Researcher: The target is a DUF7674 domain-containing protein from Bacillales, possibly just one domain of it: MEYKDLAIHFTDEFEEYKCDLQEHIEFYGETLNHVFFGEYTNYFLELIGKEKDIPKIKNLFDYLELMATSGDDDVKDLLSVTILAQLGDSKMLLKNAYKYMGSQTRKASNEIEMFWGRN

The starting binder is a nanobody: EVQLVESGGGLVKPGGSLRLSCAASGFTFSDYSMAWFRQAPGKEREFVSAINKDGKTKYVDSVKGRFTISRDNAKNSLYLQMNSLRAEDTAVYYCAAIIKDPDTYRDTIYWGQGTLVTVSS

The predicted pose of the binder on its target:
């Protein structure tokens, strides 16, 4: 999984975000992965906090594990500093997220929490 | 080296106004999108507004109609005019430059140190 293809690959898996990606590209003139995923992290946090759509939460964390295992270094960096770091702003959200993390996602989450001194 | 220096924060009463400025250096300012983010105590940093290199703007819904982002490419400066301020606008406001490496496609967000805006009676 290469950084340049990440947003297209993600929106192919989660087609509800395809229009959001198109609007992002129209505005910025290009794909800016940290901006795109950073702008939609609130949706991920809301999904995890409510725990109403468990199949979707599970599919999301399966995708994050794919990023953690098969992503290049830039994909793994985005997972840690853009997605997982924001989960750590709330102990309740992080606790809910831990239930669904694969082993490499959990390792990355523990490392970013240690880096920010929130463990 | 990319440098972003925010100014214009302060204490203001609800309904008041502030104008934030960001002086940029170390890159070709006119080539890149710029943004404002904010971080309230105990919360994650959240997007407020962006302006692309063509001057198009976007805003988070909670500030639409109250905040106006602008840029002056001749002065390498980004601005945020904040009107009708509310207590929930209290945060440290950060200037951001969004720079993509064309060879690696890695985008990097460069941050200023922030300027505090407090909205309180």
């Amino acid at each position: 999984m290469e950084y340049k293809d990440l947003a297209i690959h993600f929106t192919d898996e989660f087609e509800e975000y395809k229009c959001d990606l198109q609007e992002h590209i129209e505005f910025y003139g290009e794909t800016l992965n940290h901006v795109f995923f950073g702008e939609y992290t609130n949706y991920f946090l809301e999904l995890i906090g409510k725990e109403k759509d468990i199949p979707k939460i599970k599919n999301l964390f399966d995708y994050l594990e794919l990023m953690a295992t098969s992503g290049d270094d830039d994909v793994k960096d985005l997972l840690s500093v853009t997605i997982l770091a924001q989960l750590g702003d709330s102990k309740m959200l992080l606790k809910n997220a831990y239930k669904y993390m694969g082993s490499q996602t959990r390792k990355a989450s523990n490392e970013i929490e240690m880096f920010w001194g929130r463990n | 080296e990319v440098q972003l220096v925010e100014s214009g924060g302060g204490l203001v009463k609800p309904g008041g106004s502030l104008r934030l400025s960001c002086a940029a250096s170390g890159f070709t300012f006119s080539d890149y999108s710029m943004a404002w983010f904010r971080q309230a105590p105990g919360k994650e940093r959240e997007f407020v507004s962006a302006i692309n290199k063509d001057g198009k703007t976007k805003y988070v819904d909670s500030v639409k109609g109250r905040f106006t982002i602008s840029r002056d490419n001749a002065k390498n400066s980004l601005y945020l005019q904040m009107n009708s301020l509310r207590a929930e606008d209290t945060a440290v406001y950060y200037c951001a430059a969004i720079i993509k490496d064309p060879d690696t496609y890695r985008d990097t967000i460069y941050w200023g140190q922030g300027t505090l805006v407090t909205v309180s009676s």

Where do they meet?

Modeller: Every structure and outcome here is a computed prediction, not a laboratory measurement. Numbering runs sequentially along each chain, without an antibody scheme.

The site centres on the target's helical Phe27 and Tyr28, a loop through Glu30, Thr31 and Leu32, and helical Asn33, His34, Val35 and Glu39. The binder's CDR1 and CDR2 meet the aromatic pair. Its CDR3 covers the stretch from Glu30 to Val35 and reaches target Tyr3, Lys4, Asp74 and Asp77, while framework Glu44 rests against target Leu45 and Asp89.

Researcher: Each step edits the binder and is compared with the working design, the best so far. What about Lys58 to Arg with Lys100 to Pro?

Modeller: The pair is computed to be unfavorable. In CDR2, Lys58 lies against target Phe27 and forms a salt bridge with Glu39. In CDR3, Lys100 touches target Glu30 and Leu32 and hydrogen-bonds to the Thr31 backbone. The variant has no reliable pose. Proline may distort CDR3, but either edit could be responsible, and neither is kept.

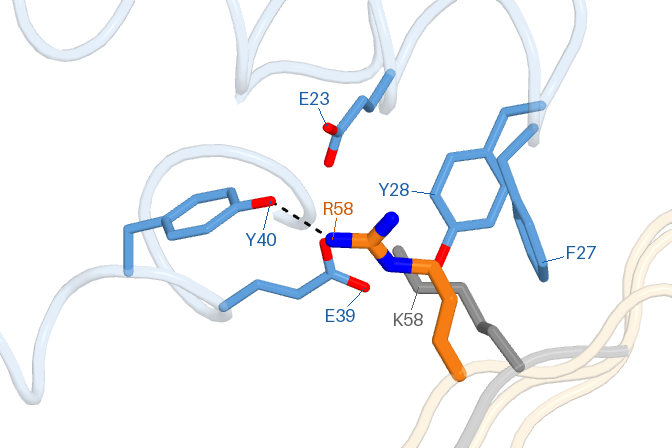
Binder Lys58 to Arg near target Phe27, Tyr28 and Glu39, with the old side chain gray, the new one orange and target residues blue. Only one of the repeated predictions is pictured each time, with dashes for its possible hydrogen bonds; the text goes by what most predictions agree on, which may be fewer bonds.

Researcher: And Ser33 to Thr with Arg106 to Gly?

Modeller: This is also computed to be unfavorable, so the starting design stays. Ser33 in CDR1 touches target Tyr28, and Arg106 in CDR3 pairs with target Asp74 and Asp77. The variant cannot be placed with confidence. Glycine has no charge to offer those acids, a plausible cost, though threonine's extra bulk could matter too.

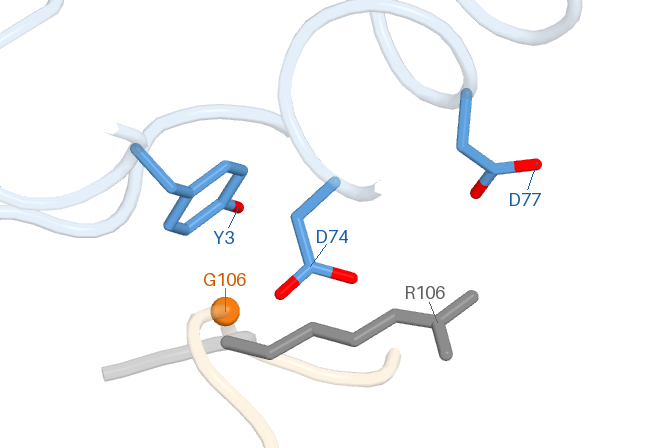
Binder Arg106 to Gly, overlaid on the earlier pose, near target Tyr3, Asp74 and Asp77.

Researcher: What does Arg106 to Lys do alone?

Modeller: It is computed to be favorable and enters the working design. Lysine keeps the packing and salt bridge with target Asp74 but gives up the bridge to Asp77. That bridge therefore seems dispensable, although the contacts don't explain why lysine is preferred.

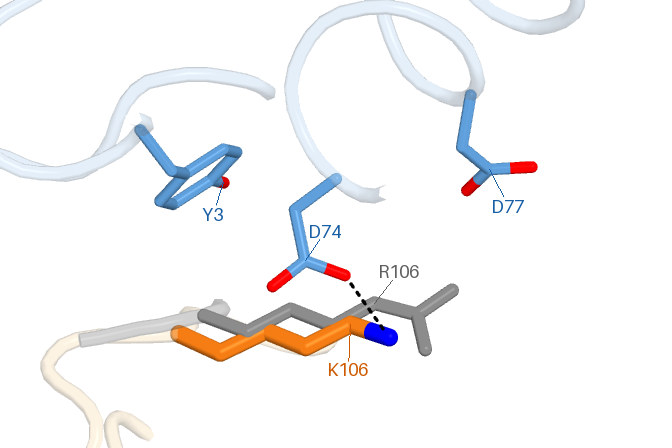
Binder Arg106 to Lys beside target Tyr3, Asp74 and Asp77.

Researcher: How about Thr57 to Gly with Lys100 to Val?

Modeller: Together they are computed to be favorable, and both carry forward. Position 57 in CDR2 only grazes target Phe27 with either residue. Val100 still touches target Glu30, without lysine's contacts to Thr31 and Leu32. Elsewhere, binder Lys106 gains contact with target Tyr3, and binder Phe47 loses it with target Glu39. These shifts offer no clear reason for the gain, and this step cannot separate the edits.

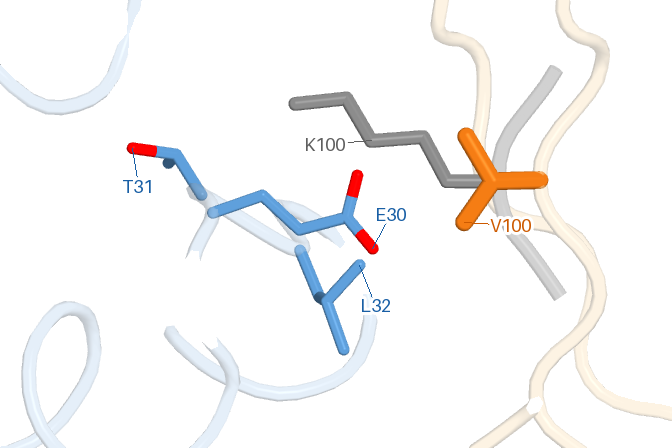
Binder Lys100 to Val beside target Glu30, Thr31 and Leu32.

Researcher: What comes of Asp54 to Val with Ile98 to Phe?

Modeller: The step is computed to be favorable, and the working design takes both. Position 54 in CDR2 makes no lasting target contact before or after. In CDR3, Phe98 retains isoleucine's packing against target Leu32 and Val35 and adds Tyr28, while binder Asp107 loses some packing with target His34. The larger ring may fill this hydrophobic patch more fully, but it cannot be given sole credit.

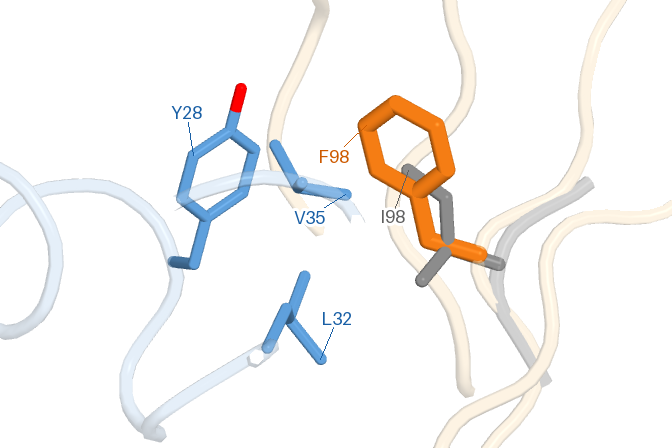
Binder Ile98 to Phe among target Tyr28, Leu32 and Val35.

Researcher: And Ile51 to Asn with Ile109 to Thr?

Modeller: The computed effect is about neutral, and neither is adopted. Ile51 in CDR2 just brushes target Phe27, whereas Ile109 in CDR3 sits against target His34 and Val35. Neither replacement holds a steady contact, so in this combination the loss of that packing appears tolerable.

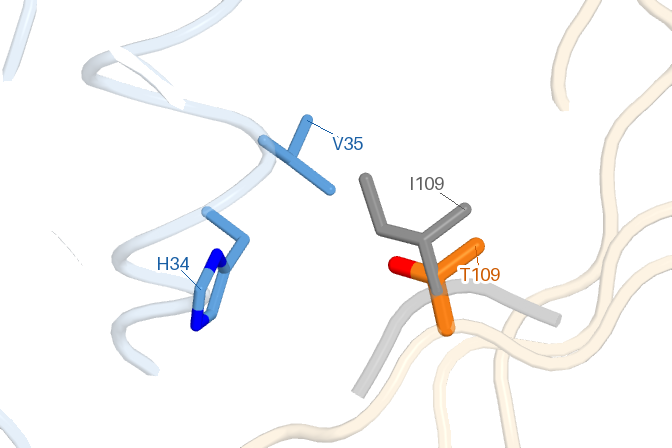
Binder Ile109 to Thr near target His34 and Val35.

Researcher: What happens with Asn52 to Leu and Lys58 to His?

Modeller: They are computed to be strongly unfavorable and are dropped. Asn52 in CDR2 rests on target Phe27 and hydrogen-bonds to its backbone. Lys58 now lies along target Phe27 and Tyr28 while bridging to Glu39. No dependable pose emerges for the variant. Leucine's side chain cannot hydrogen-bond, and histidine is shorter than lysine and mostly uncharged, so both polar links may be lost.

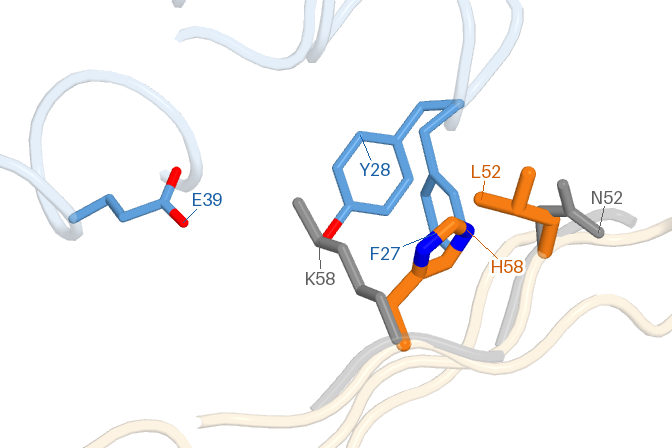
Binder Asn52 to Leu and Lys58 to His, overlaid on the earlier pose, with target Phe27, Tyr28 and Glu39.

Researcher: How does Val100 to Ala with Asp107 to Ile fare?

Modeller: That pair is computed to be strongly unfavorable too, leaving the working design unchanged. Val100 touches target Glu30. Asp107 in CDR3 hydrogen-bonds to target Tyr3 and the backbone of Asn33 and His34, and leans on Leu32. The variant's placement is uncertain, but isoleucine's side chain cannot supply those bonds. Shrinking position 100 may add to the cost.

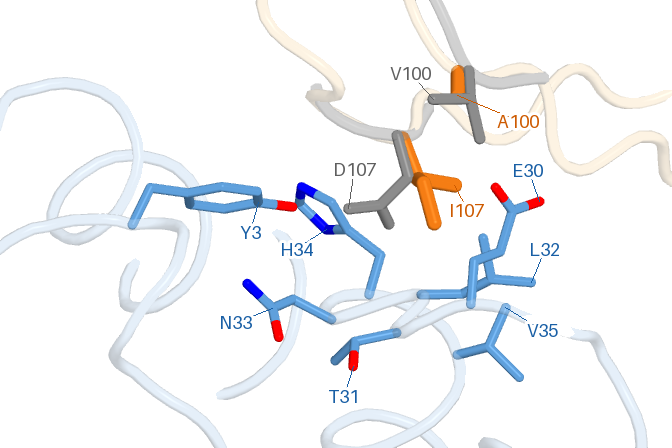
Binder Val100 to Ala and Asp107 to Ile, overlaid on the earlier pose, with target Tyr3 and Glu30 through Val35.

Researcher: What about Ala50 to Val with Asp107 to Val?

Modeller: The computed result is highly unfavorable, and both are discarded. Ala50 in CDR2 sits against target Tyr28 in the working design, where a branched residue might crowd the ring. Valine at 107 removes the carboxylate that bonds to target Tyr3, Asn33 and His34. Without a trustworthy pose, both explanations remain inferences.

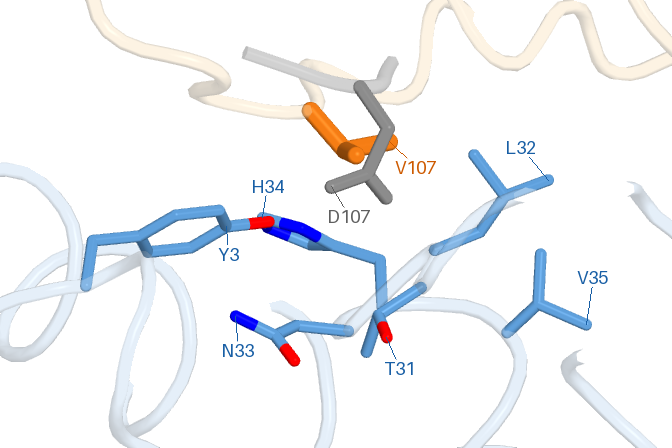
Binder Asp107 to Val near target Tyr3, Leu32, Asn33 and His34.

Researcher: And Ile109 to Ala by itself?

Modeller: It is computed to be unfavorable, so isoleucine stays. Alanine loses the packing against target His34 and Val35, and binder Phe98 loses touch with target Tyr28. Threonine at 109 also gives up His34 and Val35, without a net penalty in its paired step, so that loss alone is an incomplete explanation. Perhaps a larger, branched side chain helps hold CDR3 in shape.

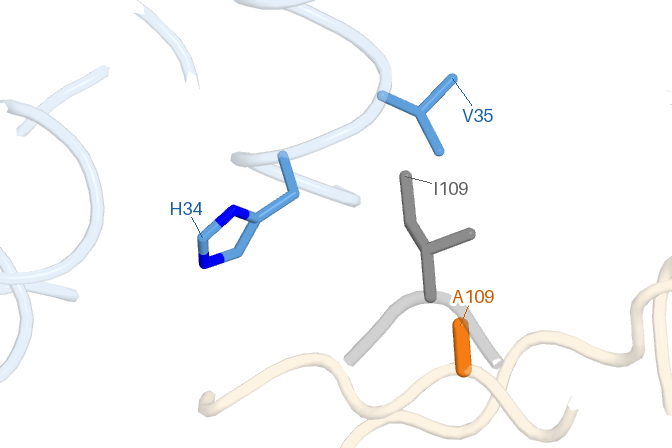
Binder Ile109 to Ala near target His34 and Val35.

Researcher: What do Asn52 to Phe and Asp107 to Lys give?

Modeller: This combination is computed to be strongly unfavorable and is set aside. The original residues hydrogen-bond to the target backbone, Asn52 at Phe27 and Asp107 at Asn33 and His34. The variant has no convincing pose. A bulky ring at one position and a longer, oppositely charged side chain at the other could each disrupt those bonds.

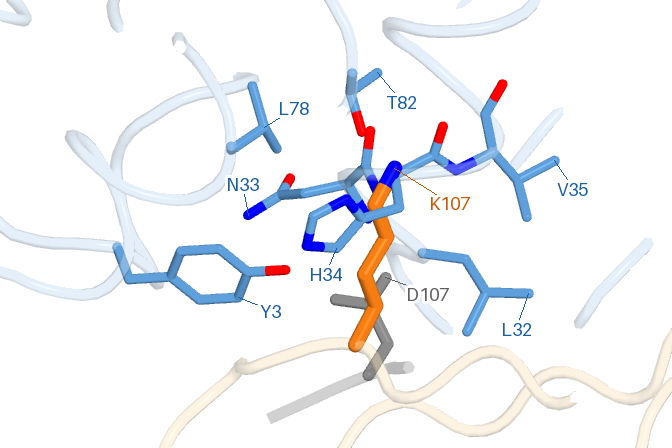
Binder Asp107 to Lys, overlaid on the earlier pose, with target Tyr3, Asn33, His34, Leu78 and Thr82.

Researcher: How about Asp107 to Asn alone?

Modeller: Even this is computed to be strongly unfavorable, and aspartate remains. Asparagine is nearly the same size and can hydrogen-bond, yet the variant cannot be reliably placed. It swaps a charged oxygen acceptor for a neutral donor group. Target Asn33 and His34 begin a helical stretch, where exposed backbone NH groups often welcome a negative charge, so the carboxylate itself probably matters.

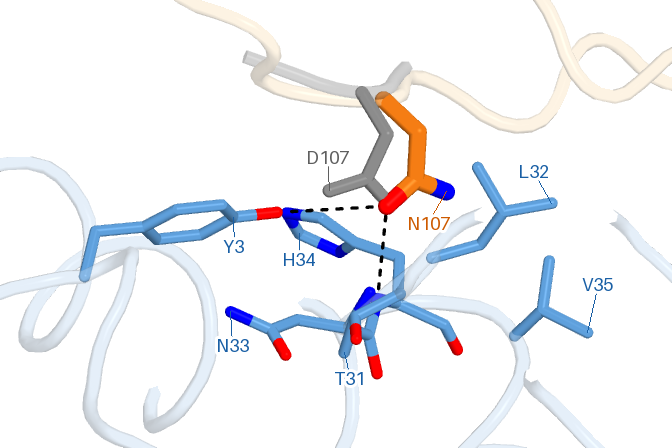
Binder Asp107 to Asn beside target Tyr3, Leu32, Asn33 and His34.

Researcher: What about Gly57 to Thr, restoring the starting residue?

Modeller: It is computed to be roughly neutral, so glycine stays. Either residue makes only glancing contact with target Phe27. This suggests that valine at 100 accounts for the earlier gain it shares with glycine at 57, though the surrounding design now differs.

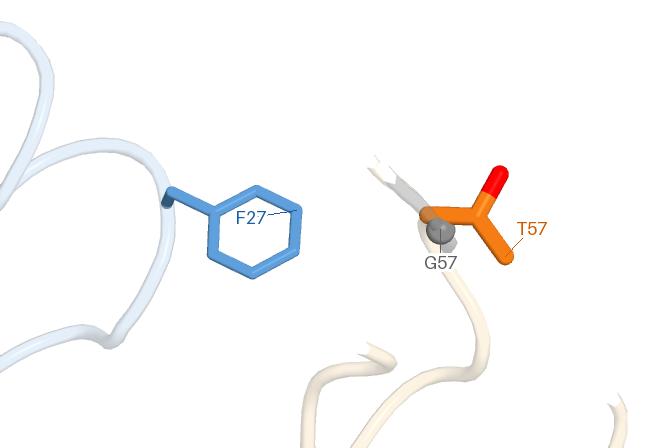
Binder Gly57 to Thr near target Phe27.

Researcher: And Asn52 to Gly with Lys106 to Ala?

Modeller: These edits are computed to be unfavorable and are not kept. Gly52 loses the hydrogen bond to target Phe27 and scarcely reaches that residue. Ala106 touches target Tyr3 but lacks lysine's packing and salt bridge with Asp74. Either missing polar link could account for the decline.

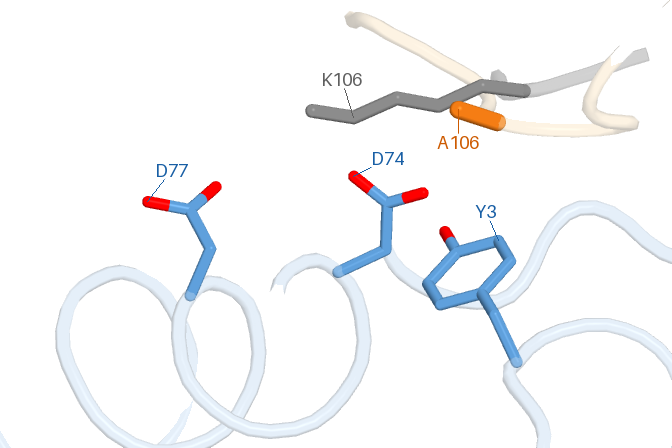
Binder Lys106 to Ala near target Tyr3, Asp74 and Asp77.

Researcher: What does Lys53 to Arg do?

Modeller: Its computed effect is essentially neutral, and lysine is retained. In CDR2, Lys53 forms a salt bridge with target Glu30, while arginine instead hydrogen-bonds to the target's Tyr28 backbone. One polar contact seems to compensate for the other.

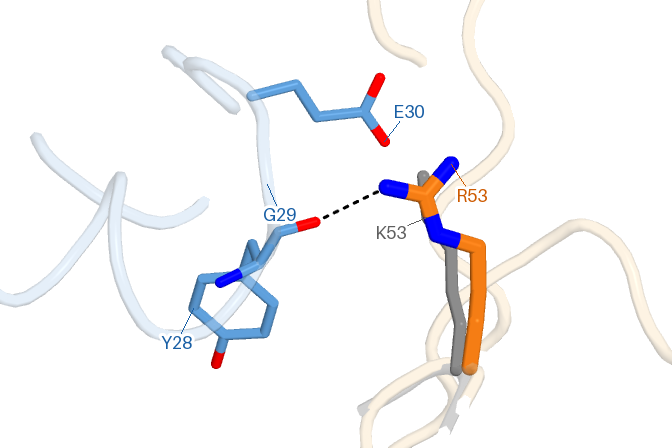
Binder Lys53 to Arg beside target Tyr28, Gly29 and Glu30.

Researcher: How do Val100 to Leu and Tyr105 to Leu fare?

Modeller: They are computed to be favorable, and both join the working design. Leu100 keeps valine's contact with target Glu30 and extends to Leu32. Also in CDR3, Tyr105 has no persistent target contact by now, and its replacement lightly brushes target Tyr3 and Lys4. The added hydrophobic reach at 100 is a plausible contributor, but the edits are not separated.

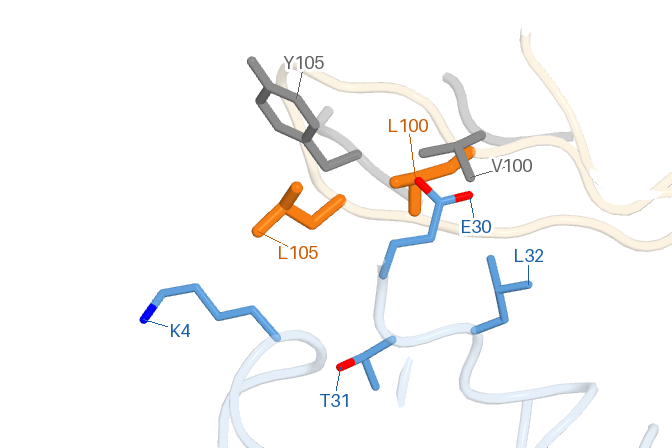
Binder Val100 to Leu and Tyr105 to Leu with target Lys4, Glu30, Thr31 and Leu32.

Researcher: And Asn52 to Phe on its own?

Modeller: That edit is computed to be strongly unfavorable, so asparagine stays. The working design's packing and backbone hydrogen bond at target Phe27 give way to an unresolved pose. Although the target is aromatic here, a compact polar residue seems to suit it better than another ring, consistent with the paired steps containing leucine or glycine at 52.

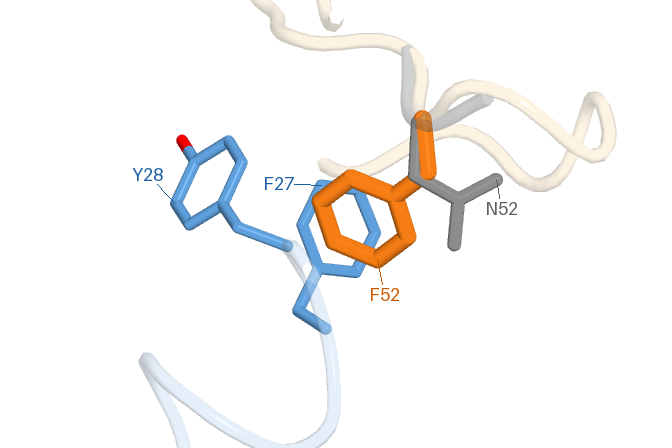
Binder Asn52 to Phe, overlaid on the earlier pose, with target Phe27 and Tyr28.

Researcher: What about Phe98 to Ile with Leu105 to Asp?

Modeller: The pair is computed to be strongly unfavorable, and neither carries forward. Ile98 holds on to target Leu32 and Val35 but loses Tyr28. Asp105, like leucine, only skims target Tyr3 and Lys4, and binder Asp107 loses packing against target Asn33. The result fits a role for the ring at 98, though a new negative charge near Asp107 might also unsettle CDR3.

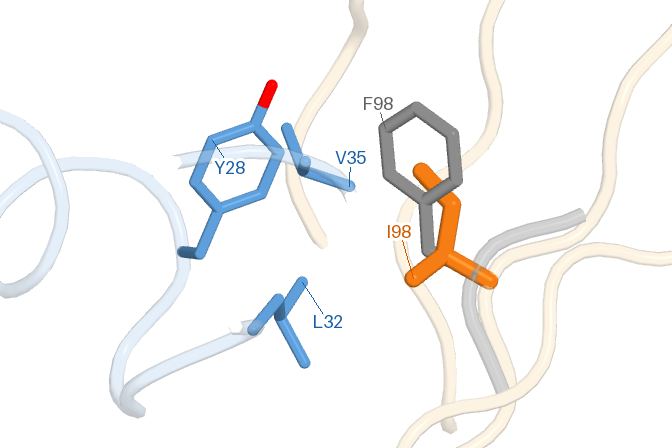
Binder Phe98 to Ile among target Tyr28, Leu32 and Val35.

Researcher: Which design comes out best overall?

Modeller: The one combining Asp54 to Val, Thr57 to Gly, Ile98 to Phe, Lys100 to Leu, Tyr105 to Leu and Arg106 to Lys. It is computed to be far more favorable than the start, with a confidently predicted interface: EVQLVESGGGLVKPGGSLRLSCAASGFTFSDYSMAWFRQAPGKEREFVSAINKVGKGKYVDSVKGRFTISRDNAKNSLYLQMNSLRAEDTAVYYCAAFILDPDTLKDTIYWGQGTLVTVSS

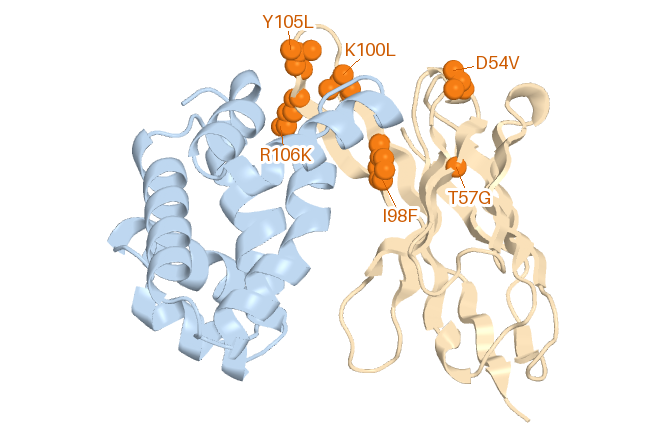
The whole final complex, with the target pale blue, the binder pale orange and side chains that differ from the start as orange spheres.

Researcher: So what does this target want from a binder?

Modeller: The predictions favor precise polar contacts with its backbone. The clearest cases are binder Asp107, facing target Asn33, His34 and Tyr3, and binder Asn52, facing target Phe27. A single edit at either can bring a large predicted loss.

Around these, they favor hydrophobic packing: an aromatic residue at binder 98 across target Tyr28, Leu32 and Val35, leucine at 100 reaching target Leu32, and something larger than alanine at 109, near target His34 and Val35. Support for 98 and 100 comes from paired edits.

The favored design also matches target acids with lysines: binder 106 with Asp74, 58 with Glu39 and 53 with Glu30. Lysine is preferred to arginine at 106, either serves at 53, and the role of 58 is never isolated. Position 57 accepts glycine or threonine.

The predictions argue against replacing the carboxylate at 107, even with its amide, putting a bulky ring at 52, or trimming 109 to alanine. More tentatively, they discourage removing the positive charge at 106, placing proline at 100, or combining a smaller residue at 98 with an acid at 105.